# Editing an antibody Fv against a thioredoxin family protein

The target was a thioredoxin family protein from Pseudomonadota, possibly one domain of it.

Target sequence: MLCFNSLAESDFHHELAASTGPVLVMFGAPGCGTCRKVEKLLPQAVAGLVTGLYKVDVQQSMGLARAYEVFHLPALFLFVDGRYHAAIESEVTAVKMQQALEQALAAPPQDEP

Starting Fv (heavy chain H: and light chain L:, each numbered sequentially): VH: EVQLQQSGAELVKPGASVKLSCTASGFLIDEVYLHWVKQRPEKGLEWIGRIAASSGRIKYDPKFQDKATITADTSSNTAYLQLSSLTSEDTAVYYCAGYWLFDSVYWGQGTTLTVSS VL: DIQMTQSPASLSASVGETVTITCRASGNIGIRLAWYQQKQGKSPQLLVYNADELADGVPSRFSGSGSGTQYSLKINSLQPEDFGSYYCQHVSIIPYTFGGGTKLEIK

Here is the predicted structure of the unmutated complex.
Amino acid sequence: MLCFNSLAESDFHHELAASTGPVLVMFGAPGCGTCRKVEKLLPQAVAGLVTGLYKVDVQQSMGLARAYEVFHLPALFLFVDGRYHAAIESEVTAVKMQQALEQALAAPPQDEP
Amino acid sequence: EVQLQQSGAELVKPGASVKLSCTASGFLIDEVYLHWVKQRPEKGLEWIGRIAASSGRIKYDPKFQDKATITADTSSNTAYLQLSSLTSEDTAVYYCAGYWLFDSVYWGQGTTLTVSS
Amino acid sequence: DIQMTQSPASLSASVGETVTITCRASGNIGIRLAWYQQKQGKSPQLLVYNADELADGVPSRFSGSGSGTQYSLKINSLQPEDFGSYYCQHVSIIPYTFGGGTKLEIK
């Protein structure tokens, strides 16, 4: 079962650069109700679709949130082999996440914000 | 107390420009994304654009790109909306709104702009 | 650009009734939808964010639902203070467009 690994400003780029395959990074906050729901649902919804899950607490890492132009929470970003690939907007179900991730992976990487 | 205070009503002639202000108290404008919204009674709410005052990055609805200029001055804790080449279509109430990252929106009281010859 | 189609444009209802307002997006916006209430002469006020999360202080008779392209705001047991205008807004991709609004009149 996938588990979230926490990232902060100090280790974000280093840890992601070391990752392989498709991974998801969630920006969220403890006080965000939707973030808590997504955090519970996402591991199961993307099982077999990604190799890792990461989370960033925007209240502890405001500089990262601003760098990625995170406006609302939660925000999901797909990285592939350590490189930014896409922002992901989807309902958190197995069917919808598979569709979103397949569509994103079929397209060229977006420009990193 | 968190508050966004907007400048007073404006009556201006067609072809002129106007600069509307929005001053934050109780927080710093570089802590939020600050948005501008236009409202005409027959048209409802229209999103104009936003500024991230911390970075100076600005995004506009393309239909306002040549009409509106959004700026911010972090030293005075104030954001601005400048509207150029005014026409009667610019007659509206203009709101600033401070959006936090998830569940909080602070709205200013609105500024009425009337463009009349 | 994603367009928000809000219906109905106006609605009359009696105190105690249940009403539903809908918004449809021209493209997938996931859960990135907010609902606002605006009373005459006042600024909009956030009711719902992320499609179904109530903002602080909003009575539980309000509820939001939907995902993808179709969304609803439901008001159970309508109260006199609920009259006014309601707007949806997506916050998925810029521009963050609003629906056309629904004027709710209490009879």

All structures, and all verdicts on whether an edit helped, hurt or preserved binding, were computed rather than measured.

## Round 1: H:Arg50Phe

H:Arg50Phe was predicted to weaken binding. It traded a positive charge in CDR-H2 for an aromatic ring. Neither the starting Fv nor the variant settled reliably on the target, so contacts could not explain the result. The starting design stayed as the current lead.

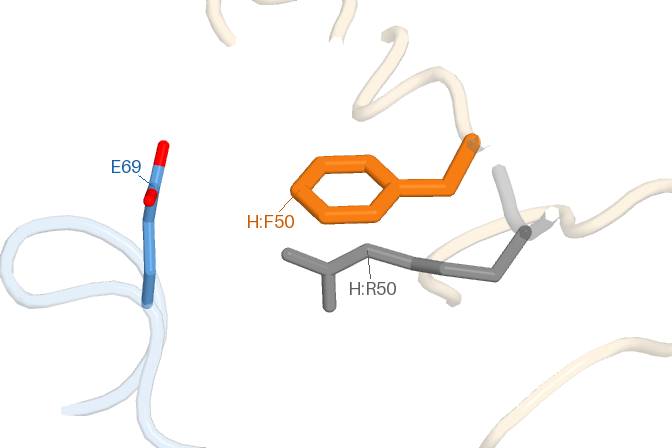
H:Arg50Phe with target Glu69, showing the old side chain in gray, the new one in orange and the target's residues in blue. Throughout, dashed lines are the polar contacts of just the one model drawn; a bond that most other predictions lack is treated as absent in the text.

## Round 2: H:Leu101Asn/L:Arg32Leu

The predicted effect of H:Leu101Asn/L:Arg32Leu was negative, and the pair was dropped. A hydrophobic residue in CDR-H3 became polar, while a charged one in CDR-L1 became hydrophobic. The binding geometry remained uncertain, and either edit could have been responsible.

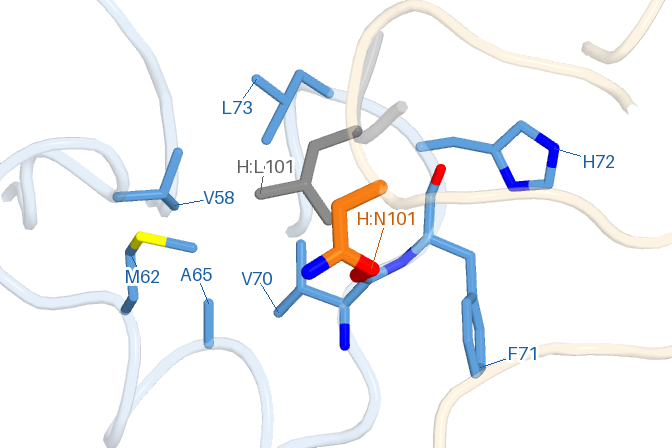
H:Leu101Asn with target residues including Val58, Met62, Phe71 and Leu73.

## Round 3: H:Asp30Ser/H:Leu101Gly

H:Asp30Ser/H:Leu101Gly was predicted to weaken binding and was not kept. CDR-H1 lost a negative charge and CDR-H3 lost an entire side chain. Glycine can also loosen a loop, but there was no dependable model of the complex to support that explanation.

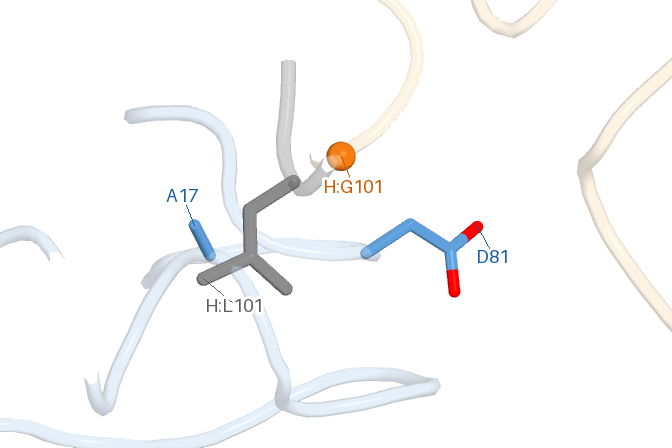
H:Leu101Gly with target Ala17 and Asp81, the old binder laid onto the new pose.

## Round 4: H:Phe102Tyr/L:Arg32Tyr

For H:Phe102Tyr/L:Arg32Tyr, the predicted effect was negative, so the current lead stood. The first edit added a hydroxyl to a CDR-H3 ring, and the second removed a CDR-L1 charge. No trustworthy contacts emerged, although losing L:Arg32 was a feature shared with round 2.

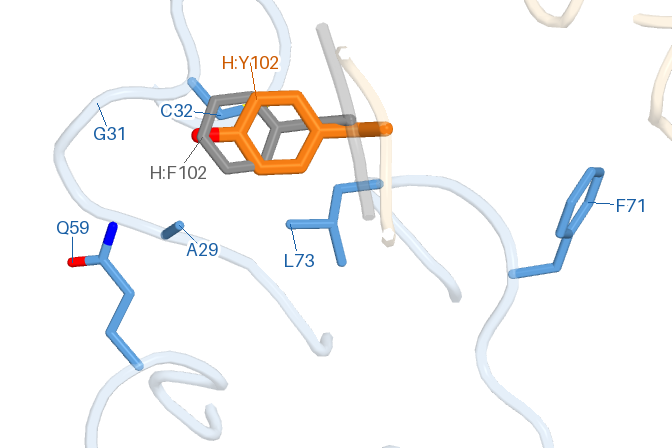
H:Phe102Tyr with target residues including Ala29, Gly31, Cys32 and Leu73.

## Round 5: H:Tyr33Glu/L:Tyr96His

H:Tyr33Glu/L:Tyr96His left predicted binding about the same and was not adopted. Tyrosines in CDR-H1 and CDR-L3 gave way to an acid and a smaller polar ring. Since neither design had a well-defined placement, this said little about what a formed interface would tolerate.

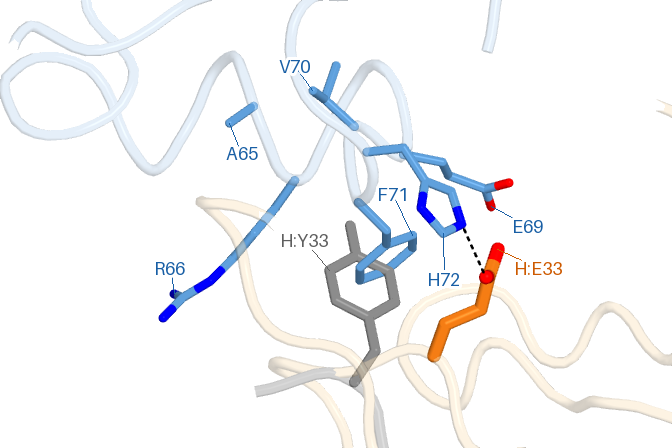
H:Tyr33Glu with target residues including Glu69, Val70 and Phe71.

## Round 6: H:Ser55Asn/H:Leu101Ala

Binding was predicted to weaken with H:Ser55Asn/H:Leu101Ala, which was discarded. The edits enlarged a polar CDR-H2 residue and trimmed the CDR-H3 leucine, again without yielding reliable contacts. Asparagine, glycine and alanine at H:101 had now all accompanied losses. That suggested a need for hydrophobic bulk, though each came with a second edit.

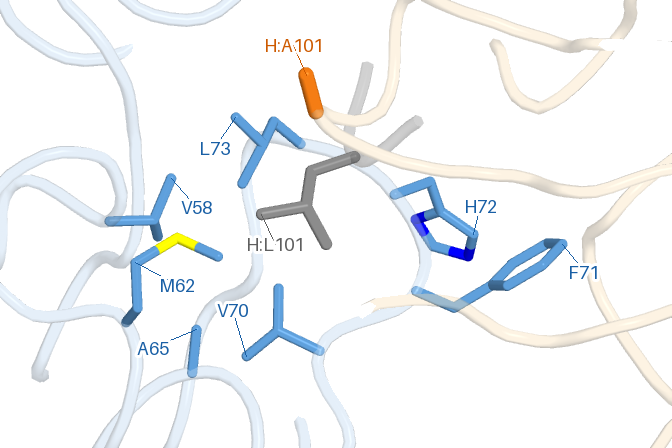
H:Leu101Ala with target residues including Val58, Met62, Phe71 and Leu73.

## Round 7: L:Asn50Arg/L:Glu53Asn

L:Asn50Arg/L:Glu53Asn had a negative predicted effect, leaving the starting design as the current lead. Together the edits made CDR-L2 more positive, adding a base and removing an acid. The docking was too uncertain to tie the loss to any target residue.

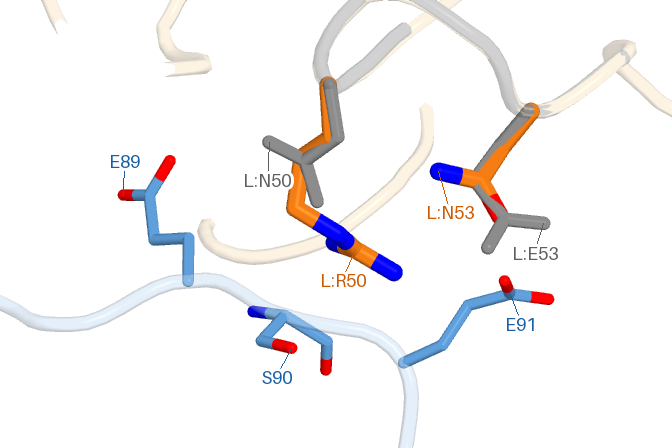
L:Asn50Arg/L:Glu53Asn with target Glu89, Ser90 and Glu91, the old binder laid onto the new pose.

## Round 8: L:Gly30Ala/L:Ile93Tyr

L:Gly30Ala/L:Ile93Tyr was predicted to strengthen binding greatly, and the variant became the current lead. The Fv now adopted a credible pose. L:Ala30 in CDR-L1 rested against target Ser90, in a loop, whereas L:Tyr93 in CDR-L3 made no consistent contact with the target.

Alanine supplies a methyl group and restricts the backbone more than glycine, so it may have steadied CDR-L1. The tyrosine could have acted indirectly by shaping its own loop. Neither edit was tested alone, so the credit belonged to the pair.

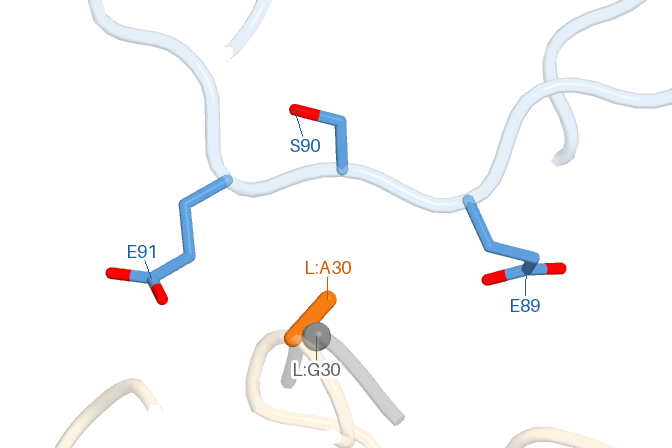
L:Gly30Ala with target Glu89, Ser90 and Glu91.

## Round 9: H:Ser55Asn

On its own, H:Ser55Asn had a neutral predicted effect and was not carried forward. The CDR-H2 serine had grazed target Glu69, and the asparagine brushed target Arg66 instead. Elsewhere, the backbone of H:Glu31 gained a hydrogen bond to target Arg66, while L:Asn50 lost its packing against target Thr34.

These shifts may have offset each other. The result also pointed toward H:Leu101Ala as the costly edit in round 6, although the background had since changed.

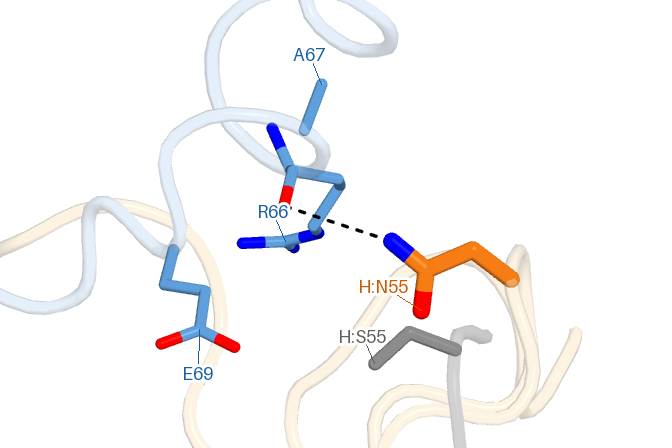
H:Ser55Asn with target Arg66, Ala67 and Glu69.

## Round 10: H:Arg57Asp

The predicted effect of H:Arg57Asp was strongly negative, and the arginine stayed. In the current lead, this CDR-H2 residue lay against target Glu69 and formed a salt bridge with it. With aspartate, the Fv no longer had a reliable pose. The likely cause was charge reversal: a short acid could not replace the bridge and would tend to repel the glutamate.

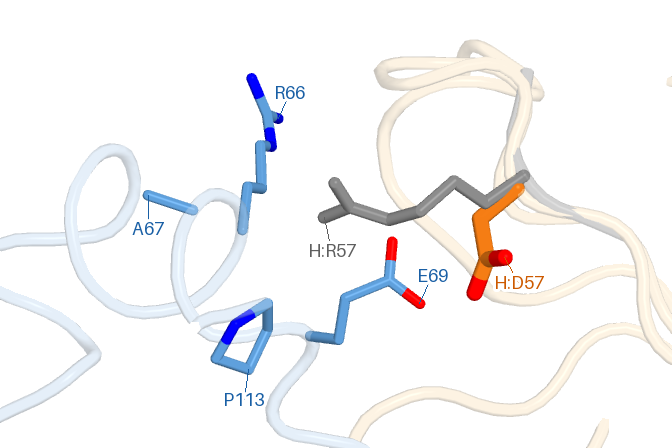
H:Arg57Asp with target residues including Arg66 and Glu69, the variant laid onto the earlier design's pose.

## Round 11: L:Ile31Lys

L:Ile31Lys was predicted to weaken binding sharply and was rejected. The CDR-L1 isoleucine had packed against target Glu91, and the lysine variant lost its defined placement altogether.

A lysine beside a glutamate looks attractive on paper. However, glutamate also offers methylene groups for packing, and a charged amine is costly to bury. The position may have needed a firm, uncharged surface more than an ion pair.

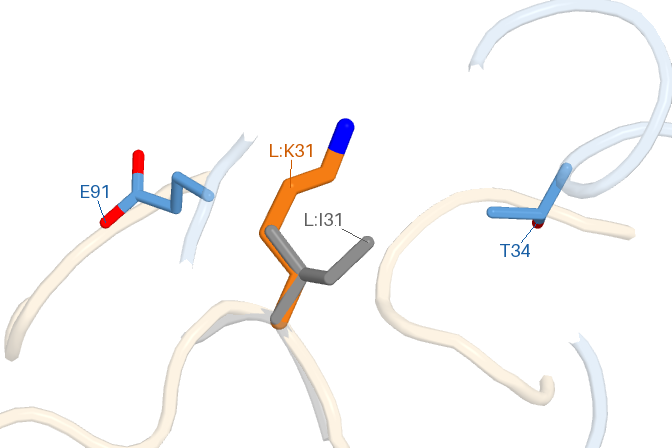
L:Ile31Lys with target Thr34 and Glu91, the variant laid onto the earlier design's pose.

## Round 12: L:Asn50His/L:Glu53Leu

Predicted binding was essentially unchanged by L:Asn50His/L:Glu53Leu, and the current lead was retained. Before the edits, L:Asn50 had packed against target Thr34 and hydrogen-bonded to it and to the backbone of target Leu73. L:Glu53 had engaged a target helix, touching Gly33, hydrogen-bonding to the side chain and backbone of Thr34, and forming a salt bridge with Lys37.

The variant docked differently. L:His50 packed against and hydrogen-bonded to target Glu89, while L:Leu53 leaned on target Glu91. The tie therefore compared different arrangements and did not show that the original CDR-L2 contacts were dispensable.

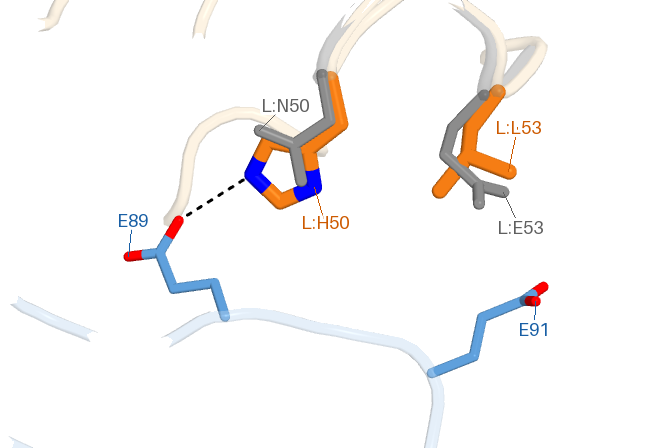
L:Asn50His/L:Glu53Leu with target Glu89 and Glu91, the old binder laid onto the new pose.

## Round 13: H:Arg50Leu/L:Arg32His

H:Arg50Leu/L:Arg32His had a large negative predicted effect and was discarded. H:Arg50 had formed a salt bridge with target Glu69. L:Arg32 had packed against and hydrogen-bonded to target His72, bonded to the backbone of target Leu73 and Pro74, and paired with target Glu89.

No convincing pose survived. Leucine cannot form a salt bridge, and histidine is shorter than arginine and mostly neutral, so probably neither could take over these roles. The blame could not be divided, but the result agreed with the earlier losses involving these arginines.

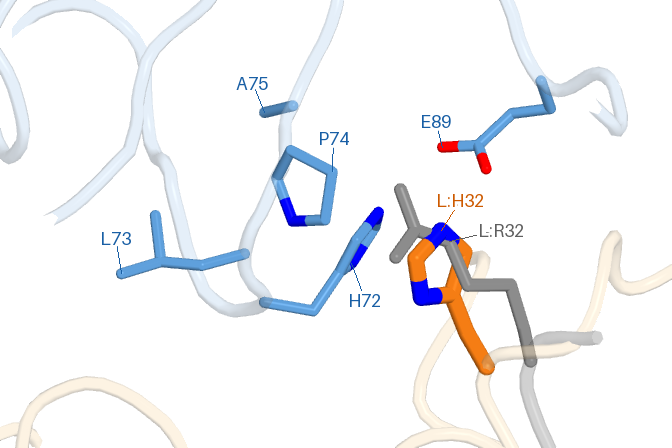
L:Arg32His with target residues including His72, Leu73, Pro74 and Glu89.

## Round 14: H:Tyr33Phe/H:Ala52Asn

H:Tyr33Phe/H:Ala52Asn was predicted to strengthen binding and became the current lead. In CDR-H1, phenylalanine preserved the tyrosine's packing against target Glu69, Val70 and Phe71, but gave up its hydrogen bonds to the backbone of Glu69 and Val70. In CDR-H2, where alanine had made no lasting contact, H:Asn52 packed against target Glu69 and hydrogen-bonded to it.

An amide is a natural donor to a carboxylate, so the new bond plausibly helped. Whether removing the hydroxyl was useful or merely tolerated could not be separated.

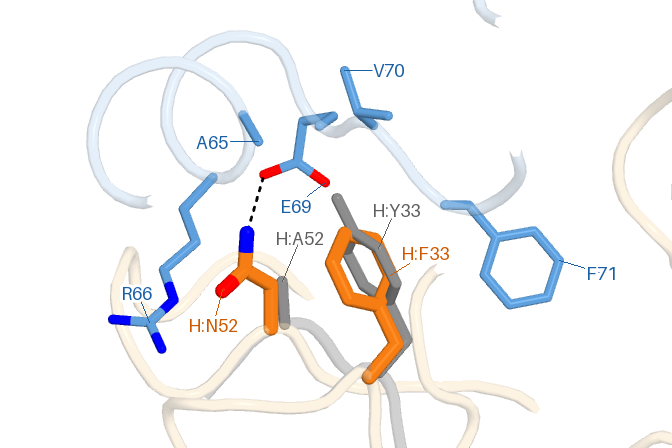
H:Tyr33Phe/H:Ala52Asn with target residues including Glu69, Val70 and Phe71.

## Round 15: L:Ile31Tyr

The predicted effect of L:Ile31Tyr was positive, and the edit was kept. Tyrosine maintained the isoleucine's packing against target Glu91 and also reached target Thr34 in the helix. Its broad ring probably filled the space between them better. Together with the lysine result, this suggested that L:31 favored uncharged bulk.

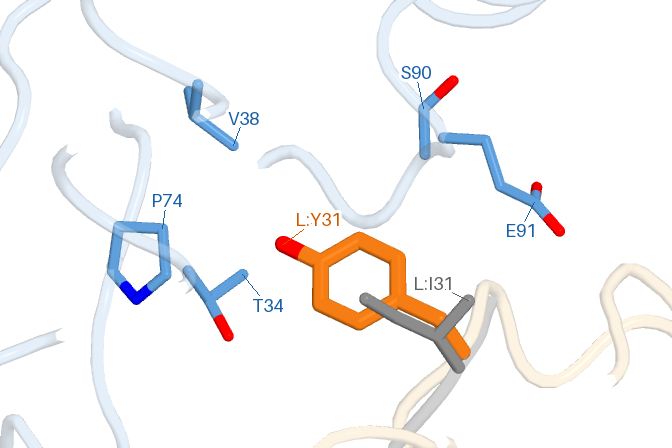
L:Ile31Tyr with target residues including Thr34, Ser90 and Glu91.

## The final design and what the target favors

The best design came from round 15 and carried H:Tyr33Phe/H:Ala52Asn/L:Gly30Ala/L:Ile31Tyr/L:Ile93Tyr. It was predicted to bind far more strongly than the start, with moderate confidence in the modelled interface.

Final Fv: VH: EVQLQQSGAELVKPGASVKLSCTASGFLIDEVFLHWVKQRPEKGLEWIGRINASSGRIKYDPKFQDKATITADTSSNTAYLQLSSLTSEDTAVYYCAGYWLFDSVYWGQGTTLTVSS VL: DIQMTQSPASLSASVGETVTITCRASGNIAYRLAWYQQKQGKSPQLLVYNADELADGVPSRFSGSGSGTQYSLKINSLQPEDFGSYYCQHVSYIPYTFGGGTKLEIK

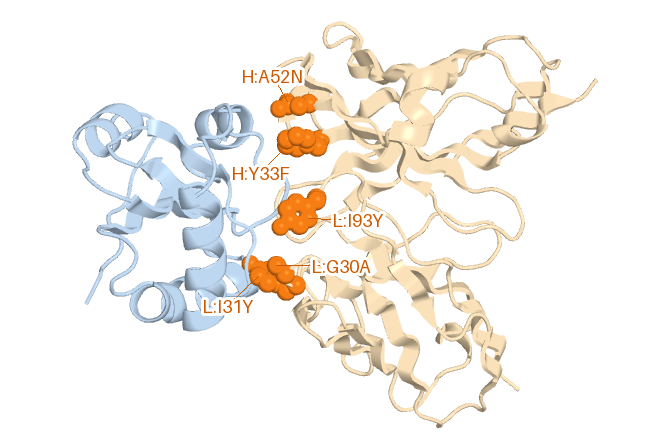
The final complex, with the target in pale blue, the binder in pale orange and the side chains that differ from the start as orange spheres.

The predictions favored surrounding target Glu69 with positive charges and hydrogen-bond donors: H:Arg50 and H:Arg57 for salt bridges, and H:Asn52 and H:Ser55 for hydrogen bonds. They also favored arginine at L:32, long enough to link target His72, the Leu73 and Pro74 backbone, and Glu89.

Nonpolar packing accompanied these polar anchors in the final model. Target Phe71 met the rings of H:Phe33, H:Tyr99 and L:Tyr96, and target Met62 met H:Leu101. H:Phe102 covered target Ala29, Gly31, Cys32 and Leu73. In CDR-L1, the favored design placed a small alanine at L:30 against target Ser90 and an aromatic ring at L:31 between target Thr34 and Glu91. On the helix, L:Asn50 and L:Glu53 hydrogen-bonded to target Thr34, while L:Asp52 and L:Glu53 paired with target Lys37, although a differently docked CDR-L2 variant fared about as well.

The predictions argued most clearly against an acid at H:57 and lysine at L:31. They also discouraged replacing the arginines at H:50 and L:32 and, more tentatively, making H:101 small or polar.